A lysine on one helix of the target, a DUF86 domain-containing protein from Rhodospirillales, offers a binder two things at once: a positive charge to pair with and a long hydrocarbon stem to lean on.

The target sequence: MTADRAYLEHIREAIRRVMEYTATGRDDFFTRTLLQDGVIRNLEIIGEATKKLSPELRSQHSDLPWKNMAALRDVLIHNYLGVDLAIVWDVVVHRLPDVDHRIAAILNASVEDPNAAP

The starting minibinder, 94 residues long: SDEDLKNLKEILELLEEFYKRLKKEDKIKAKVIGYAIEEAEDAINGKIHPGTFENIYFNLKLAYFTLEKAKQLKDPKARELHKQLYEKLKKAVQ

Predicted complex (target, then binder):
Amino acid sequence: MTADRAYLEHIREAIRRVMEYTATGRDDFFTRTLLQDGVIRNLEIIGEATKKLSPELRSQHSDLPWKNMAALRDVLIHNYLGVDLAIVWDVVVHRLPDVDHRIAAILNASVEDPNAAP
Amino acid sequence: SDEDLKNLKEILELLEEFYKRLKKEDKIKAKVIGYAIEEAEDAINGKIHPGTFENIYFNLKLAYFTLEKAKQLKDPKARELHKQLYEKLKKAVQ
Repeated sequence: MTADRAYLEHIREAIRRVMEYTATGRDDFFTRTLLQDGVIRNLEIIGEATKKLSPELRSQHSDLPWKNMAALRDVLIHNYLGVDLAIVWDVVVHRLPDVDHRIAAILNASVEDPNAAP
Repeated sequence: SDEDLKNLKEILELLEEFYKRLKKEDKIKAKVIGYAIEEAEDAINGKIHPGTFENIYFNLKLAYFTLEKAKQLKDPKARELHKQLYEKLKKAVQ
């Protein structure tokens, strides 16, 4: 799971950047293309890292929206300018915080598992 | 539940038919629906989670955000299938 751990960390880092770029609120996001581009790039990173996670990890945490993240990336790389920003904003506000929290729990659980070094 | 499993199997059947028709018009959007099919299949074969229907609905909206946008589909049967999917999934996530 060393590779999976690295990809999970990359997902968390990308989520942090998305939260930073959207900290000024919805109106700013819908107005400023710099913020839109930054958020969209990091959503692509998240989806790519998700595709690289092992099938075993994804099946162990099947309640996480792995397929949604992969689907969003596939749309963004092929139709960047045609993407509906309302969907992007909904992901940022209503989905990413829960995803981040749950990924943190996966990472912390490996520290507390019976096989974890002292 | 038994009701959730029945609903999910009906949604999967509609997704598969929609996918076949959508592939002829838009391969990227068809791939998005393909992810929804995988989600439904995984849940049927394993465990339906509280977010299962929401995840499928999200992918449908990612392909066509509204019923109005789906009117751009050229195939009348694909438009009908999208409408059925939209209504079943909207109800399931409420």

All structures and outcomes here are computed predictions, not laboratory measurements.

That lysine is target K67. The binder's second helix runs past it and target D74, while the third covers target N68 and a nonpolar patch including A71, L72, V75 and I87. Each variant makes several replacements in the best binder so far, called the parent sequence.

Problem: What does N55->S + N59->T + F65->K do to affinity for the target?

Solution: It sharply lowers predicted affinity. Binder N55 and N59 hydrogen-bond to target N68, and binder F65 rests on target D84 and I87. The variant has no reliable docked position, so shorter polar side chains and a lost aromatic ring are both suspects.

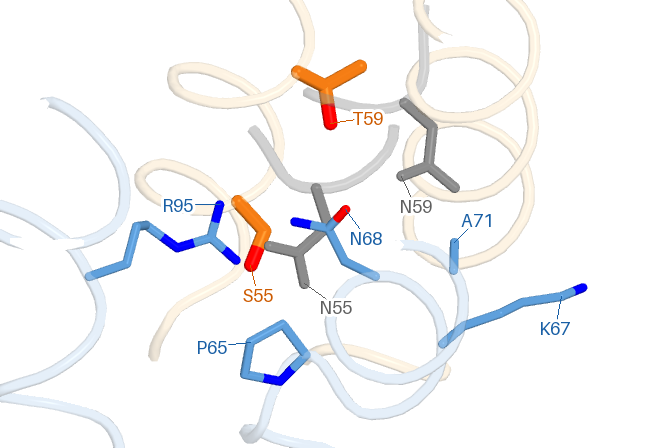
N55->S and N59->T near target K67, N68 and R95, with old side chains gray, new ones orange and target residues blue. In every panel, a dashed line is a polar contact in that particular model; the text counts only contacts that most of the models share.

Problem: Does E39->M + D42->E + N59->M hurt binding?

Solution: No, it is predicted to help, and this becomes the parent sequence. Binder M39 lies against target K67, which E39 only grazes, and binder E42 keeps the salt bridge to that lysine. Binder M59 trades a hydrogen bond to target N68 for packing across K67, N68 and A71. Added nonpolar contact plausibly explains the gain, though no replacement is tested alone.

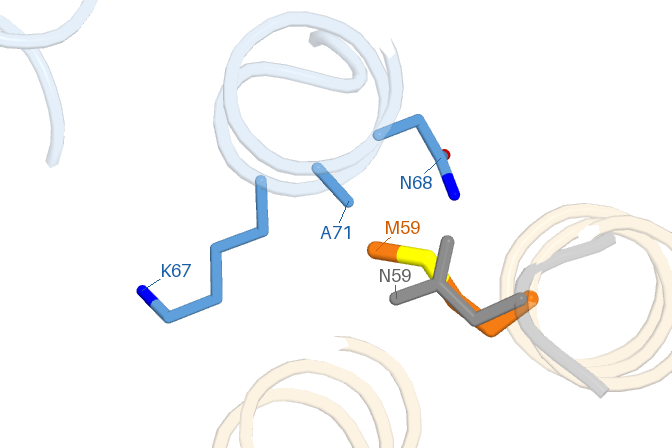
N59->M beside target K67, N68 and A71.

Problem: Would you expect I28->G + F65->H + K69->M to destabilise the complex?

Solution: Yes, the modelled complex is less stable. The more polar H65 gives up the binder's packing on target A86 and I87, binder G28 loses target V75 and H78, and binder M69 cannot keep a salt bridge to target D84. Any of these losses could contribute.

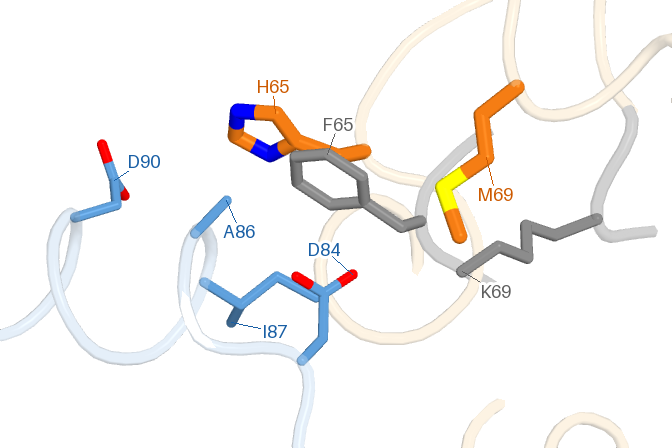
F65->H and K69->M near target D84, A86, I87 and D90.

Problem: Is I28->G + K31->S + H82->R a gain or a loss for binding?

Solution: A predicted gain, and all three replacements join the parent sequence. Binder K31 pairs with target D74 but sits near the like charge of target K51. The neutral S31 hydrogen-bonds to that aspartate instead, perhaps relieving repulsion. Binder G28 only brushes target H78, and binder R82 makes no lasting contact. The pose also shifts: binder V32 and F65 now meet target V75, possibly because smaller side chains at 28 and 31 leave room.

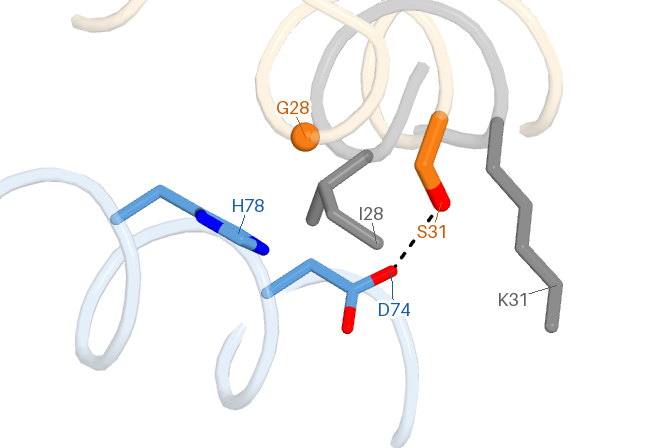
I28->G and K31->S by target D74 and H78, with the old binder overlaid on the new pose.

Problem: After V32->R + E54->R + N55->Q, does the binder hold the target more or less avidly?

Solution: Far less avidly, by prediction, and no dependable complex emerges. Binder V32 sits against target V75, probably a poor place for a long, charged arginine. Binder R54 might also repel target R95, while Q55 could disturb the binder's backbone hydrogen bond with target N68.

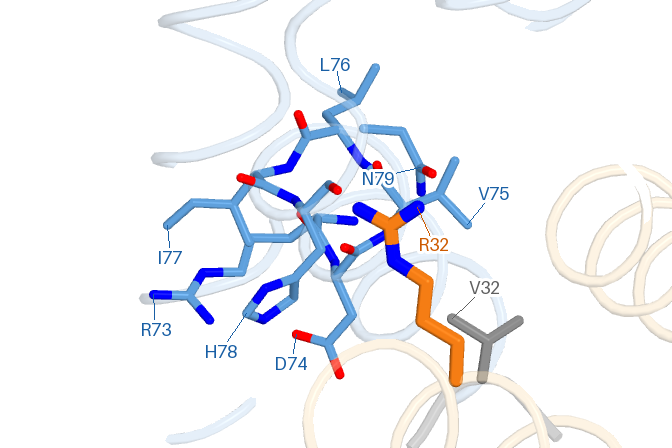
V32->R overlaid on the earlier pose, near target D74, V75 and H78.

Problem: What happens to affinity with Y35->Q + H49->L + F58->Q?

Solution: Predicted affinity drops steeply, leaving the binder's placement uncertain. In the parent sequence, Y35 covers target K67, A70 and A71, and binder F58 covers target N68, I87, V91 and R95. Losing both broad rings likely matters more than changing binder H49, a loop residue that hardly reaches target S62.

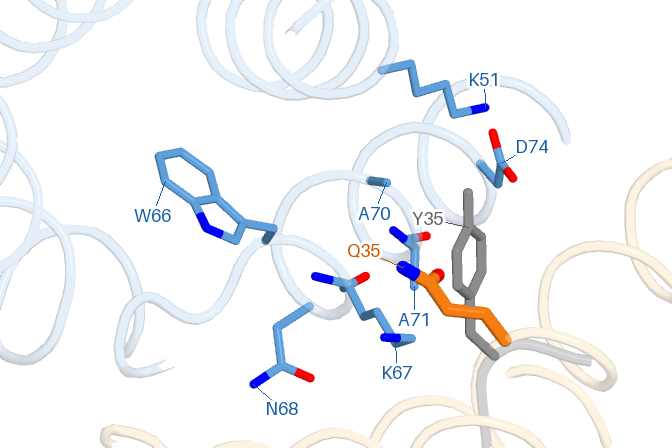
Y35->Q overlaid on the earlier pose, near target K67, A70 and A71.

Problem: Does M39->E + E42->D + M59->N hurt binding?

Solution: Yes, predicted binding suffers badly. Restoring these starting residues gives binder E39 and D42 salt bridges to target K67, and binder N59 a hydrogen bond to target N68. However, the packing of binder M59 against target K67 and A71 disappears. Extra polar bonds apparently do not make up for the methionines.

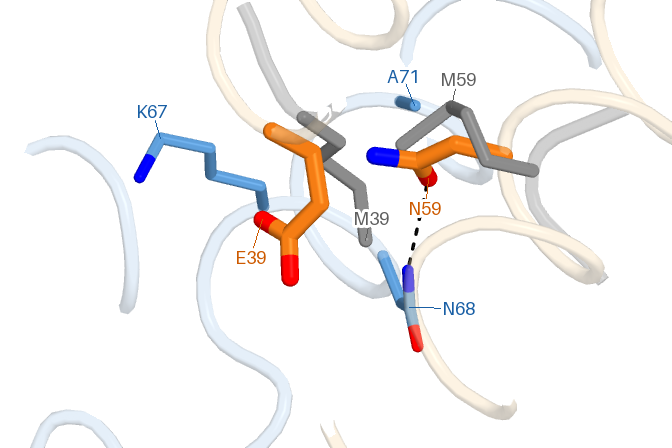
M59->N and M39->E beside target K67, N68 and A71.

Problem: Would you expect M39->W + N55->Y + F65->M + K69->G to destabilise the complex?

Solution: Yes, a large loss of stability is predicted. Binder W39 and Y55 gain hydrogen bonds, including ones to target N68 and R102 respectively. But binder F65 and K69 both lie against target loop residues N79 and G82, which their replacements largely abandon. Uncovering that loop may outweigh the new bonds.

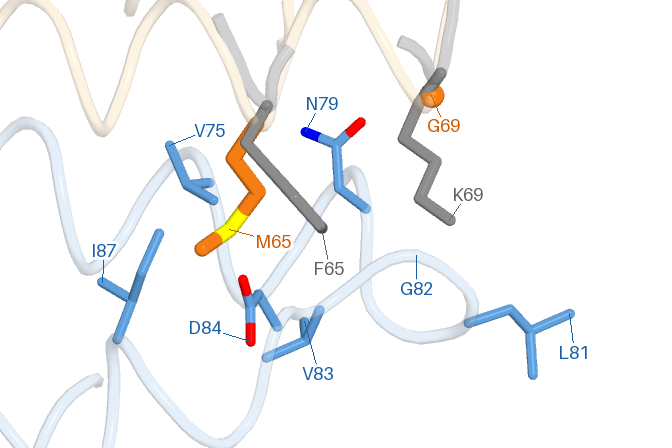
F65->M and K69->G near target V75, N79, G82 and V83.

Problem: Is G28->T + E42->W + F58->Y + K61->Y a gain or a loss, in your view?

Solution: A heavy predicted loss, with no trustworthy pose to inspect. Tryptophan cannot preserve the salt bridge from binder E42 to target K67, and binder Y58 brings a hydroxyl to a site lined partly by target I87 and V91. Added bulk at binder positions 28 and 61 could also interfere.

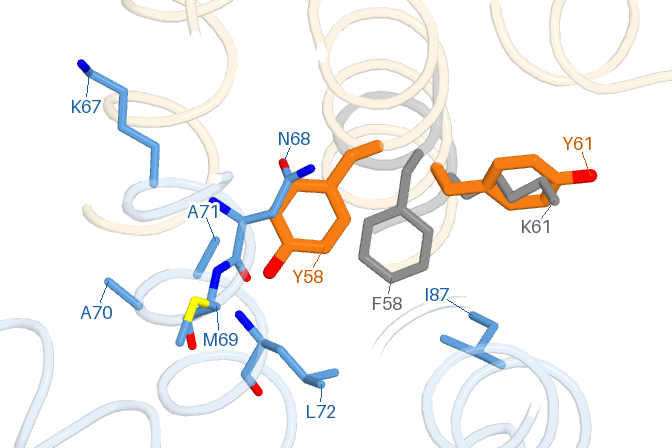
F58->Y and K61->Y overlaid on the earlier pose, near target N68, L72 and I87.

Problem: After G28->S + Y35->W + E42->M, is binding tighter or looser?

Solution: Much looser, the prediction suggests, and the binder finds no convincing position. Binder M42 has no charge to offer target K67. Binder W35 stays aromatic but may be too large for the tyrosine's place over target A70 and A71. These effects cannot be separated here.

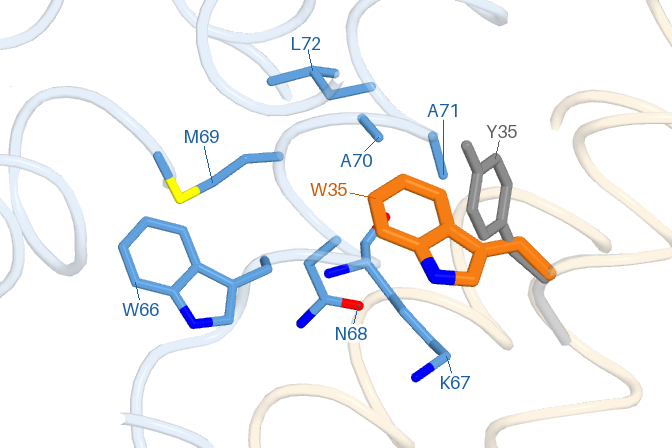
Y35->W overlaid on the earlier pose, beside target K67, A70 and A71.

Problem: What does V32->I + E38->T + F58->Y + K61->L do to affinity?

Solution: It greatly lowers computed affinity, and the docking becomes unreliable. Even modest additions could crowd binder position 32 against target V75, or binder position 58 against target I87 and V91. Binder T38 also has less reach than the glutamate that leans on target K67. The cause remains unresolved.

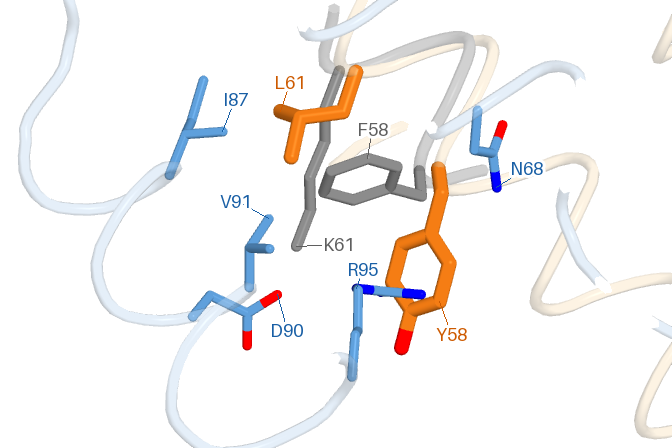
F58->Y and K61->L overlaid on the earlier pose, near target I87, V91 and R95.

Problem: Does S31->A + E38->D + F58->R + K69->R harm binding?

Solution: Yes, severely in the prediction, which settles on no clear arrangement. Binder A31 lacks the hydroxyl that serine offers target D74. Binder R58 would put a positive charge beside target R95 and the nonpolar I87 and V91, a likely mismatch on both grounds.

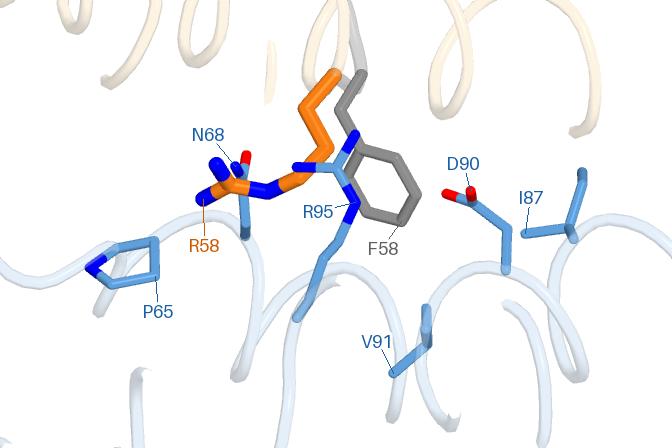
F58->R overlaid on the earlier pose, near target N68, I87, V91 and R95.

Problem: Should M39->E + M59->Q + K69->A destabilise the complex?

Solution: Yes, the modelled complex is much weaker. Binder E39 forms a salt bridge with target K67, and binder Q59 hydrogen-bonds to target N68 and the K67 backbone. Yet the packing of binder M59 is gone, and binder A69 scarcely reaches target N79. Since glutamine is close to methionine in size, nonpolar character may be what counts at 59.

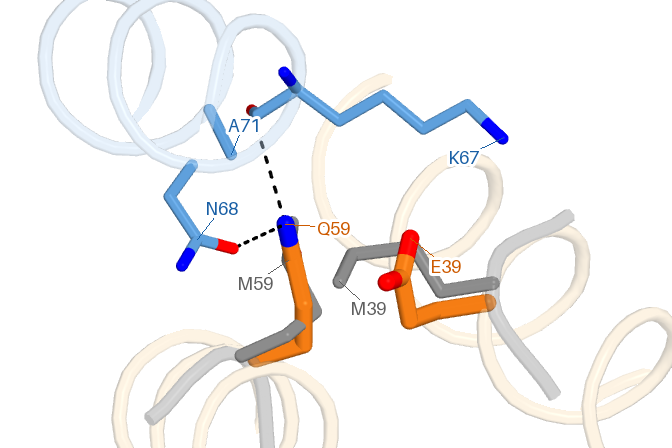
M59->Q and M39->E beside target K67, N68 and A71.

Problem: Would you call V32->N + E42->D + N55->E a gain or a loss?

Solution: A large predicted loss, without a well-defined complex. Binder N32 would set a polar amide against target V75, and binder E55 adds negative charge in the neighbourhood of target D63. Binder D42 pairs with target K67 in other designs, making it a less obvious suspect.

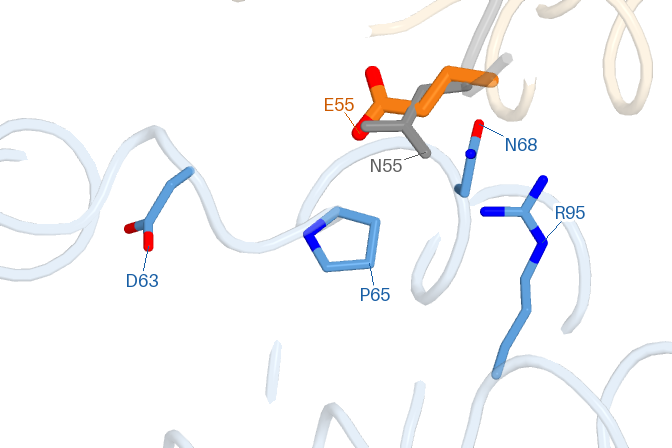
N55->E near target D63, P65, N68 and R95.

Problem: After S1->G + E16->K + Y57->K + K69->M, does the binder bind more or less avidly?

Solution: More avidly, by prediction, so this variant becomes the parent sequence. Binder M69 still rests on target N79, though no longer on G82, and the other replaced positions have no stable contact with the target. The contacts do not explain the gain. K69->M also appears in an earlier losing variant, so it cannot simply take the credit.

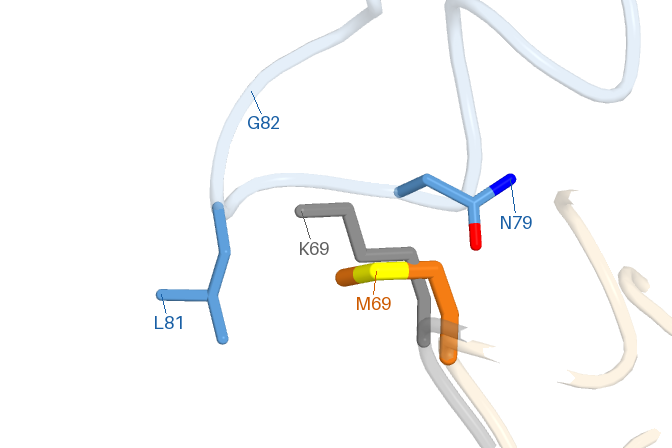
K69->M beside target N79, L81 and G82.

Problem: What does M39->E + H49->Y + F58->Y do to affinity?

Solution: It lowers predicted affinity a great deal. Binder E39 only skims target K67, and binder Y49 exchanges a hydrogen bond to target S62 for contact with D63. Binder Y58 keeps target N68 and R95 but loses I87 and V91, perhaps because its hydroxyl suits that nonpolar surface poorly.

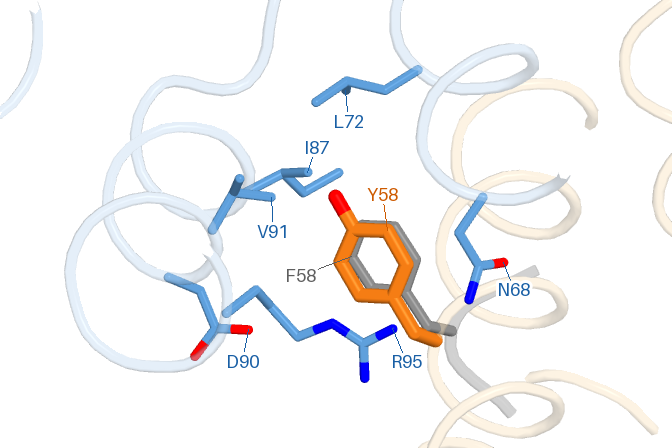
F58->Y among target N68, I87, V91 and R95.

The best design carries E39->M + D42->E + N59->M, then I28->G + K31->S + H82->R, then S1->G + E16->K + Y57->K + K69->M. It is predicted to bind far better than the start, with a confidently modelled interface.

Its sequence: GDEDLKNLKEILELLKEFYKRLKKEDKGKASVIGYAIEMAEEAINGKIHPGTFENIKFMLKLAYFTLEMAKQLKDPKARELRKQLYEKLKKAVQ

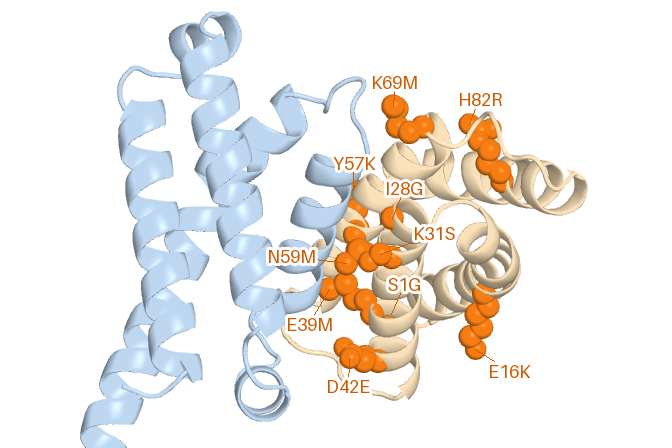
The final complex, with the target pale blue, the binder pale orange and side chains that differ from the start as orange spheres.

The predictions favor a binder that surrounds target K67, packing against it with binder Y35, E38, M39 and M59 while E42 supplies the opposite charge. They also favor nonpolar cover along the rest of the site: binder F58 on target I87 and V91, binder L62 on target A71, L72 and V75, binder V32 on target V75, and binder F65 and M69 at the loop around target N79. Neutral polar residues complete the interface, with binder S31 bonding to target D74, binder H49 to target S62, and binder N55 making a backbone hydrogen bond with target N68.

Because replacements come in groups, the warnings are inferences. The predictions disfavor trading the binder's methionines at 39 and 59 for polar residues, even when new bonds form, as well as putting polar side chains at 32 or removing the acid at 42. Every variant that replaces binder Y35, N55, F58 or F65 fares worse, including those that swap one aromatic ring for another.